# Mutating a nanobody against a *Chitinophaga eiseniae* protein

The target is the polymerase nucleotidyl transferase domain-containing protein of *Chitinophaga eiseniae*.

Target sequence: MDLETIIQELKIVESNLVSIKPSIECYLFGSILTNPQLANDIDVLILYEDNRLLDIVKHEFNLLSTYYPIHLSCFTFSEQRELNFVKGQKALKIFSL

Starting nanobody, numbered sequentially along the chain: QVQLQESGGGLVQPGGSLRLSCIASGRTSSIFIVGWFRQVPGKERTFVSGILWDGGSPYYVNSVKGRFTISRDRAKNTVYLQMNSLKPEDTAVYYCAAFLRNSSERYWGQGTQVTVSS

The two are predicted to dock like this:
Amino acid sequence: MDLETIIQELKIVESNLVSIKPSIECYLFGSILTNPQLANDIDVLILYEDNRLLDIVKHEFNLLSTYYPIHLSCFTFSEQRELNFVKGQKALKIFSL
Amino acid sequence: QVQLQESGGGLVQPGGSLRLSCIASGRTSSIFIVGWFRQVPGKERTFVSGILWDGGSPYYVNSVKGRFTISRDRAKNTVYLQMNSLKPEDTAVYYCAAFLRNSSERYWGQGTQVTVSS
């Protein structure tokens, strides 16, 4: 898969979410970063604060999943601090809203 | 729901080795990460190592890098923590935990005691 194309698609998701200000961060991790040509999945992490807006965020990624093999995972910011996942996985931040 | 069962703890001398196991059952397809945590009496539980359930990508806290290795066997729904070059400061109750992909639910094992003493 082409990493630049995937980043552009994620920026479109950002634009669709900007008006609701869901207080999230979006990251890529896994094989799409380290070996994109051989990646079968696009691993996306969402960090969130407010669970009430998370369903709207998930809906946007479900729409993207009809075209791309998105594997979406969601943690609170507190869970990220506990797991140290972003640093541990060398995740790439794509956007923050 | 997910159930977790740890085993493999015990008493070992400094410089020794132990292998911990964590067997997962139930809705294991929902698991995103299995992590090992440890707790010393009177202190908070702290992260040790984690592994992605599907991708198998391991990561570690700095104090155990090079000494501990986390791995998984998907056929057995089991995560291992190989602990080498053990030090007295590694003495703790070790817990495995499962974090789900699209939920704030998390599941903990019962814990297994590791004691490193001469």

All structures and binding effects described here come from computation rather than measurement.

## Trial 1: I33→V + Y59→D

This pair of mutations ranks worse than the starting design, which remains the reference. In the reference, binder I33 in CDR1 rests against target F75 and F85. Binder Y59 in CDR2 lies against target F85 and G88 and hydrogen-bonds to the backbone of target L83.

The variant cannot be placed reliably on the target, so its contacts are unknown. Valine trims one side chain, while aspartate replaces a large ring with a short, charged group. Either could cost hydrophobic contact, and this trial does not separate them.

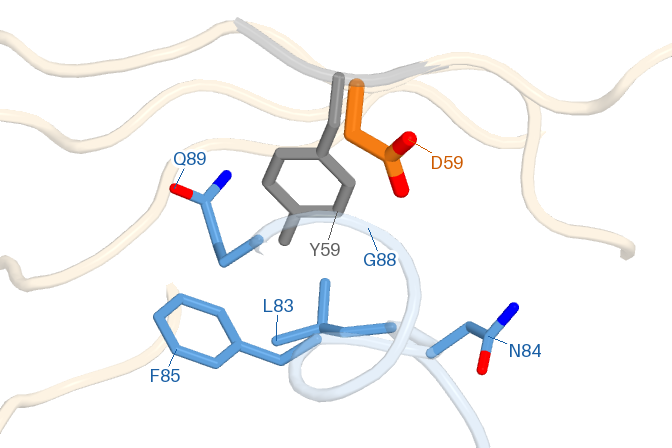
Binder Y59→D near target L83, F85 and G88, with the old side chain in gray, the new one in orange and target residues in blue. Only one of the repeated predictions is pictured each time, with dashes for its possible hydrogen bonds; only those that persist from model to model count as bonds in the text.

## Trial 2: S57→T + P58→G

Predicted affinity is essentially unchanged, and neither mutation is kept. Binder S57 in CDR2 hydrogen-bonds to target Q89 through both its backbone and its side chain, whereas threonine retains only the backbone bond. Binder P58 grazes Q89, and glycine makes no lasting contact.

Elsewhere, binder Y59 gains contact with Q89, and binder N102 loses its backbone hydrogen bond to target K58. The lost bonds may be worth little, or the new contact may offset them.

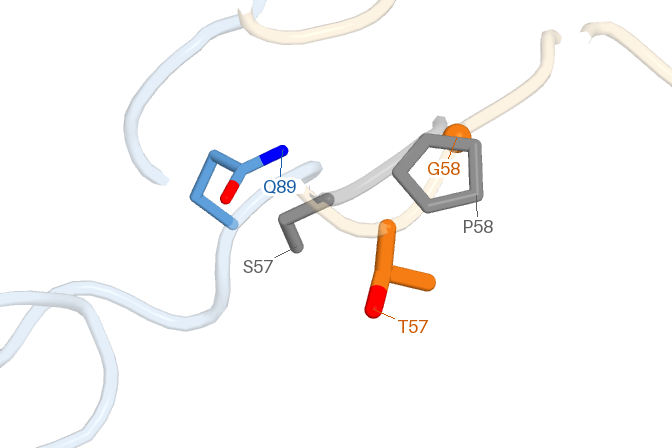
Binder S57→T + P58→G beside target Q89.

## Trial 3: F99→I

Predicted binding is much weaker, so the reference stands. Binder F99 in CDR3 sits against target F75 and L83, a nonpolar surface suited to an aromatic ring. The isoleucine variant yields no dependable model of the complex. Isoleucine is also hydrophobic, but it is shorter and branches near the backbone, which suggests that this site needs the reach or flat face of a ring.

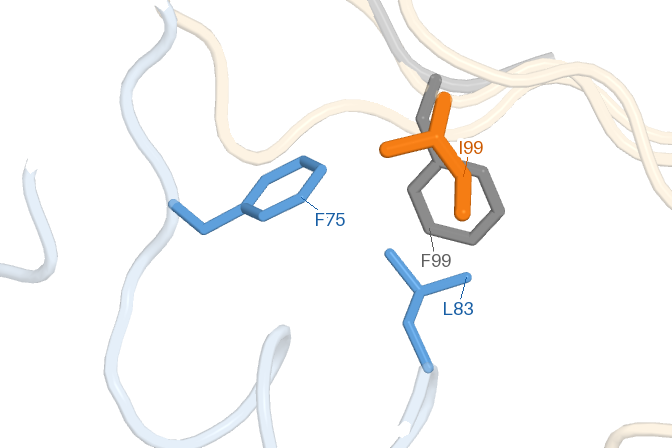
Binder F99→I, overlaid on the reference pose, with target F75 and L83.

## Trial 4: Y59→F

This mutation is predicted to destabilize the complex and is set aside. Phenylalanine preserves the ring that meets target F85 and G88, but lacks the hydroxyl that bonds to the backbone of target L83. The variant's binding geometry is uncertain. Since the hydroxyl is the only chemical difference, a reasonable inference is that its hydrogen bond helps anchor CDR2.

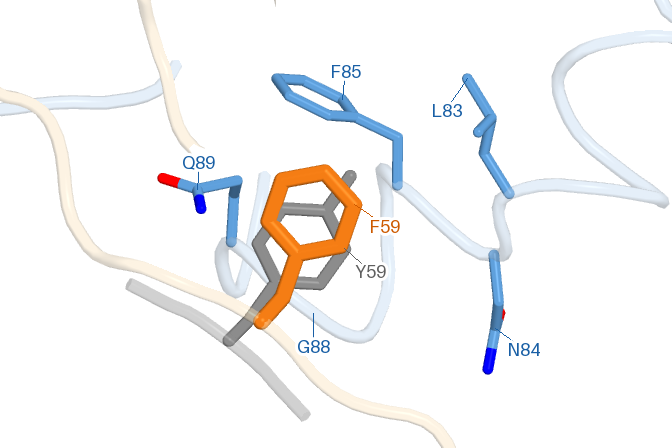
Binder Y59→F near target L83, F85 and G88.

## Trial 5: R106→E

The variant ranks far worse, and arginine stays. Binder R106 in CDR3 lies along target E79 and forms salt bridges with target E79 and E82. No trustworthy pose emerges with glutamate, but electrostatics offers a likely explanation: reversing the charge removes an attraction and brings a negative group toward an already acidic helix.

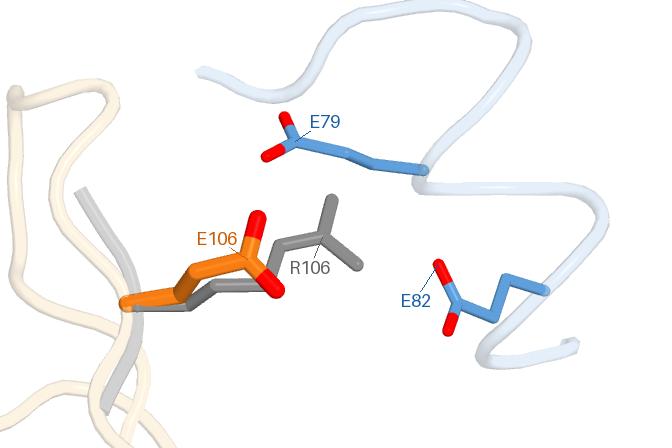
Binder R106→E, overlaid on the reference pose, with target E79 and E82.

## Trial 6: S57→K

Predicted affinity is lower with lysine, which is not retained. Binder S57 approaches target Q89 closely enough for backbone and side-chain hydrogen bonds, while the lysine variant has no well-defined placement. Threonine is tolerated in trial 2 despite losing the side-chain bond, so the length or charge of lysine is a more plausible cause than that loss alone.

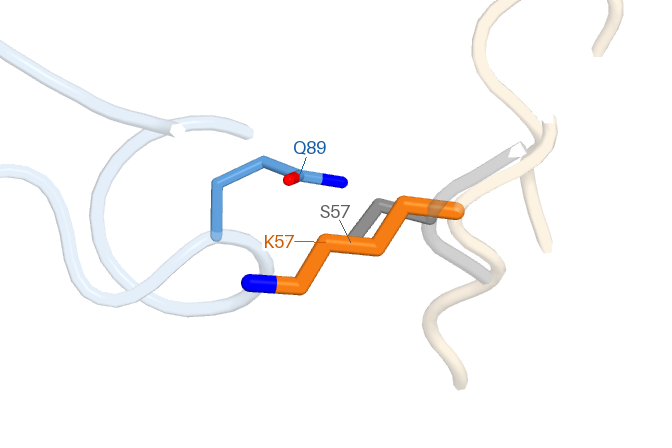
Binder S57→K beside target Q89.

## Trial 7: F99→Y

Predicted binding is much stronger, and this variant becomes the reference. Binder Y99 preserves the ring's contacts with target F75 and L83, adds contact with target E79, and hydrogen-bonds to target E82. Tyrosine appears to suit this boundary between nonpolar and acidic surfaces, offering its ring to one and its hydroxyl to the other.

Other contacts adjust. Binder R106 gains a hydrogen bond to target S78 and gives up its salt bridge with E79, while binder N102 loses its backbone bond to target K58. A design can thus improve overall while shedding individual interactions.

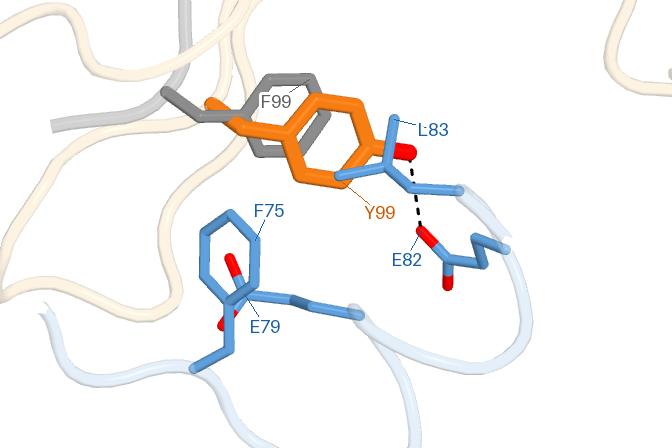
Binder F99→Y among target F75, E79, E82 and L83.

## Trial 8: R101→S

The variant ranks about level with the new reference, so R101 is retained. This CDR3 arginine contacts and hydrogen-bonds to target H71 and S73, and its backbone pairs with that of target C74. Serine still touches S73 and bonds to the C74 backbone.

Meanwhile, binder N102 settles against target K58 and C74 and forms its own backbone bond with C74. The loop seems able to compensate for a shorter side chain by holding the target strand differently.

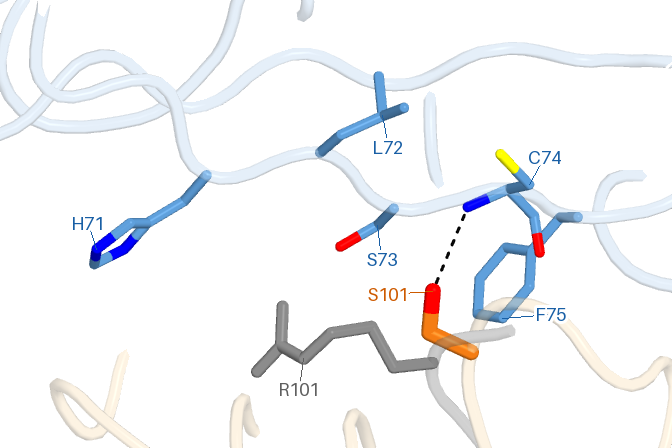
Binder R101→S along target H71, S73 and C74.

## Trial 9: L100→Y

Predicted binding hardly changes, and the reference keeps leucine. Binder L100 in CDR3 only brushes target F75, and tyrosine makes similarly marginal contact with target C74 and F75. A larger side chain probably adds little where so little of it meets the target.

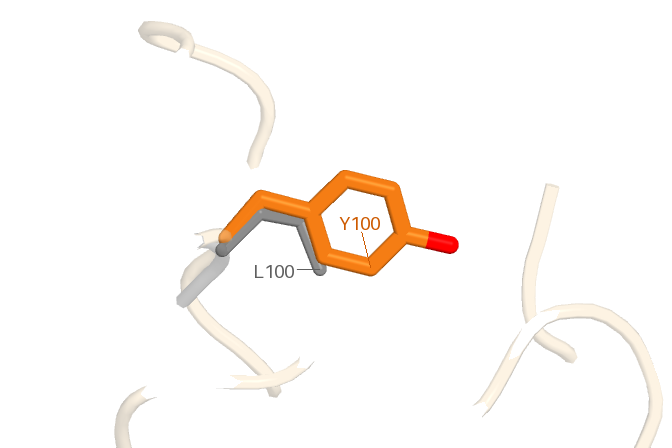
Binder L100→Y, with no target residue close enough to draw.

## Trial 10: Y59→R

Arginine is predicted to destabilize the complex greatly and is rejected. The variant cannot be positioned with confidence. Although arginine can donate hydrogen bonds, its flexible, charged side chain is probably a poor substitute for a rigid ring that covers target F85 and G88 while directing a hydroxyl toward the backbone of target L83.

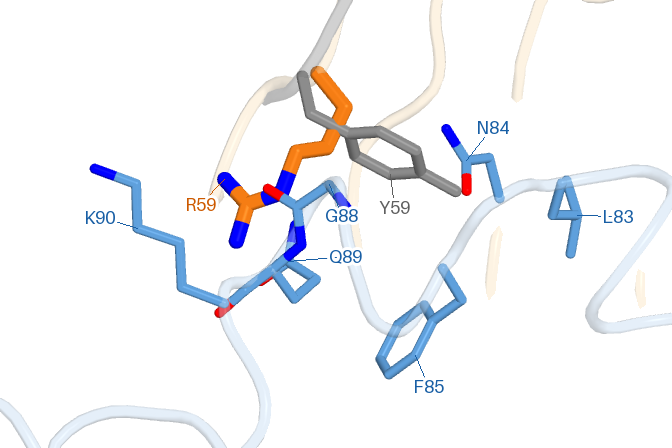
Binder Y59→R, overlaid on the reference pose, near target L83, F85, G88 and K90.

## Trial 11: E105→Q

The ranking is about the same, and the mutation is not carried forward. Binder E105 in CDR3 skims target E79, whereas glutamine has no consistent target contact. Binder R101 also loses its packing against target H71. Removing a negative charge near an acidic helix might seem useful, but this position is apparently too peripheral to benefit.

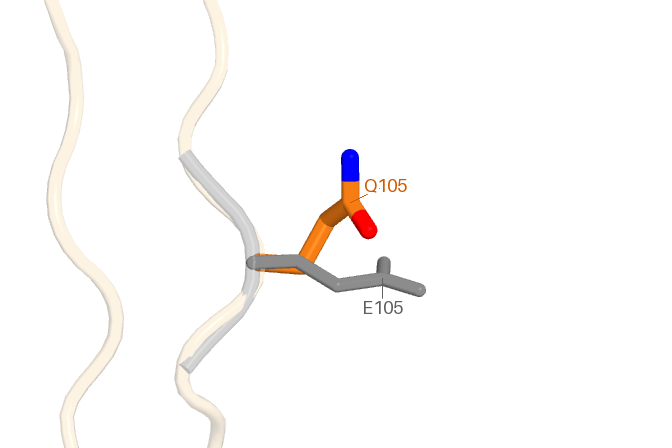
Binder E105→Q, with no target residue near enough to show.

## Trial 12: N102→H

Histidine leaves predicted affinity roughly where it is, and the reference is unchanged. Binder N102 in CDR3 makes glancing contact with target K58, L72, S73 and C74, of which histidine brushes only K58 and L72. Binder Y59 gains contact with target Q89, while binder R101 loses its hydrogen bond to target H71. These changes appear minor or mutually offsetting.

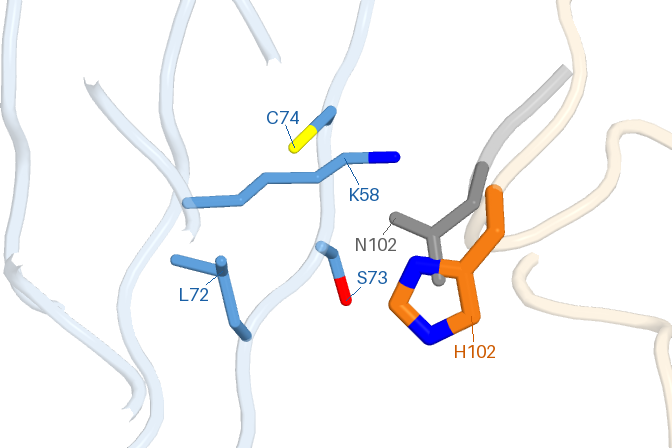
Binder N102→H near target K58, L72, S73 and C74.

## Trial 13: Y59→N + N102→D

Together these mutations make predicted binding far weaker, and both are dropped. Binder N59 hydrogen-bonds to the backbones of target L83 and N84, but lacks tyrosine's packing against target F85 and G88. Binder D102 forms a backbone hydrogen bond to target K58.

The nanobody also shifts. Binder F37 loses contact with target L83, binder S57 its side-chain bond to target Q89, and binder Y99 its contact with target E79. The missing ring is a plausible cause, in keeping with the earlier results at position 59, although N102→D may contribute.

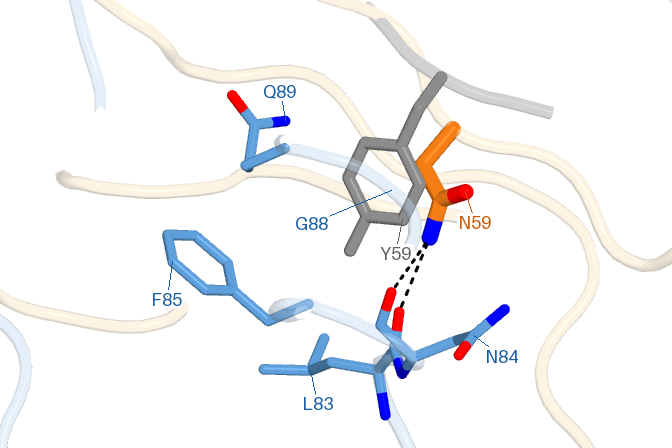
Binder Y59→N near target L83, N84, F85 and G88.

## Trial 14: L100→P + R101→P

The double proline variant ranks worse and is discarded. Binder position 100 still only grazes target F75. Binder P101 retains a backbone hydrogen bond with target C74, but loses arginine's packing and hydrogen bonds with target H71 and S73.

Because serine is tolerated at 101, losing arginine is unlikely to be the whole explanation. Adjacent prolines may stiffen the loop and prevent the compensation seen in trial 8, though neither is tested alone.

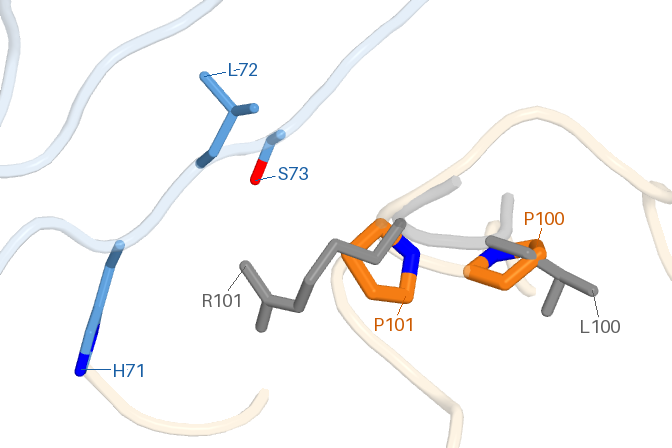
Binder L100→P + R101→P beside target H71, L72 and S73.

## Trial 15: I33→V

Predicted affinity is higher, and V33 joins Y99 in the reference. Isoleucine and valine both nestle against target F75, L83 and F85, so the contacts do not explain the gain. The smaller side chain may simply fit more comfortably. The result also points to Y59→D as the likely liability in trial 1, although that variant has phenylalanine at binder position 99.

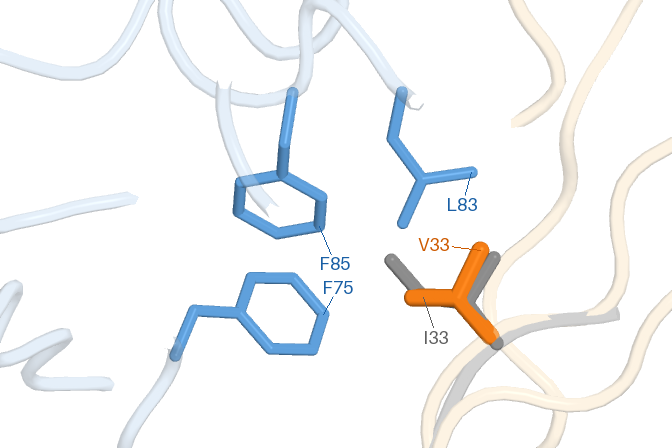
Binder I33→V against target F75, L83 and F85.

## Trial 16: L52→I + G55→S

This pair of CDR2 mutations is predicted to stabilize the complex, and both are kept. Binder I52 meets target F29, F85 and Q89, just as leucine does, and binder position 55 has no persistent target contact before or after. Binder Y59 gains contact with Q89, but it also does so in trials 2 and 12 without a net benefit.

The contacts therefore leave the gain unexplained. Different branching at 52 or reduced flexibility at 55 could help, but neither mutation can be credited alone.

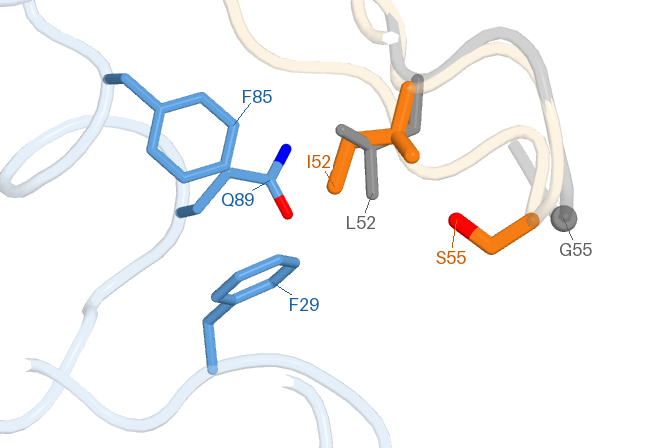
Binder L52→I + G55→S with target F29, F85 and Q89.

## The design with I33→V + L52→I + G55→S + F99→Y

The reference after trial 16 is the best design overall. It ranks far better than the starting nanobody, and its interface is predicted with confidence.

Final sequence: QVQLQESGGGLVQPGGSLRLSCIASGRTSSIFVVGWFRQVPGKERTFVSGIIWDSGSPYYVNSVKGRFTISRDRAKNTVYLQMNSLKPEDTAVYYCAAYLRNSSERYWGQGTQVTVSS

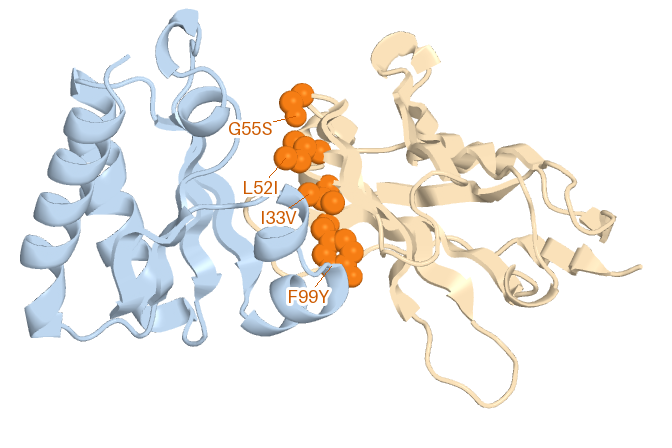
The whole final complex, with the target in pale blue, the binder in pale orange and side chains that differ from the start as orange spheres.

## What the predictions favor against this target

The predictions favor a binder that covers the hydrophobic patch formed by target F29, F75, L83 and F85. Binder F32, V33 and I52 supply nonpolar contact there, as do framework residues F37 and F47, although the three phenylalanines are untested. Valine is preferred to isoleucine at 33, while I52 is supported only in combination with S55.

Binder positions 59 and 99 do best with tyrosine, whose ring meets the patch while its hydroxyl reaches a polar partner: the target L83 backbone for Y59, and target E82 for Y99. Binder position 106 favors positively charged arginine facing the acidic helix, and position 57 a small residue beside target Q89. Binder position 101 accepts arginine or serine, each bonding to the backbone of target C74. The single mutations tried at peripheral binder positions 100, 102 and 105 make little difference.

The binder changes to avoid, by these predictions, are removing the ring or hydroxyl at 59, replacing the ring at 99 with a branched aliphatic group, placing an acid at 106 or lysine at 57, and introducing prolines together at 100 and 101.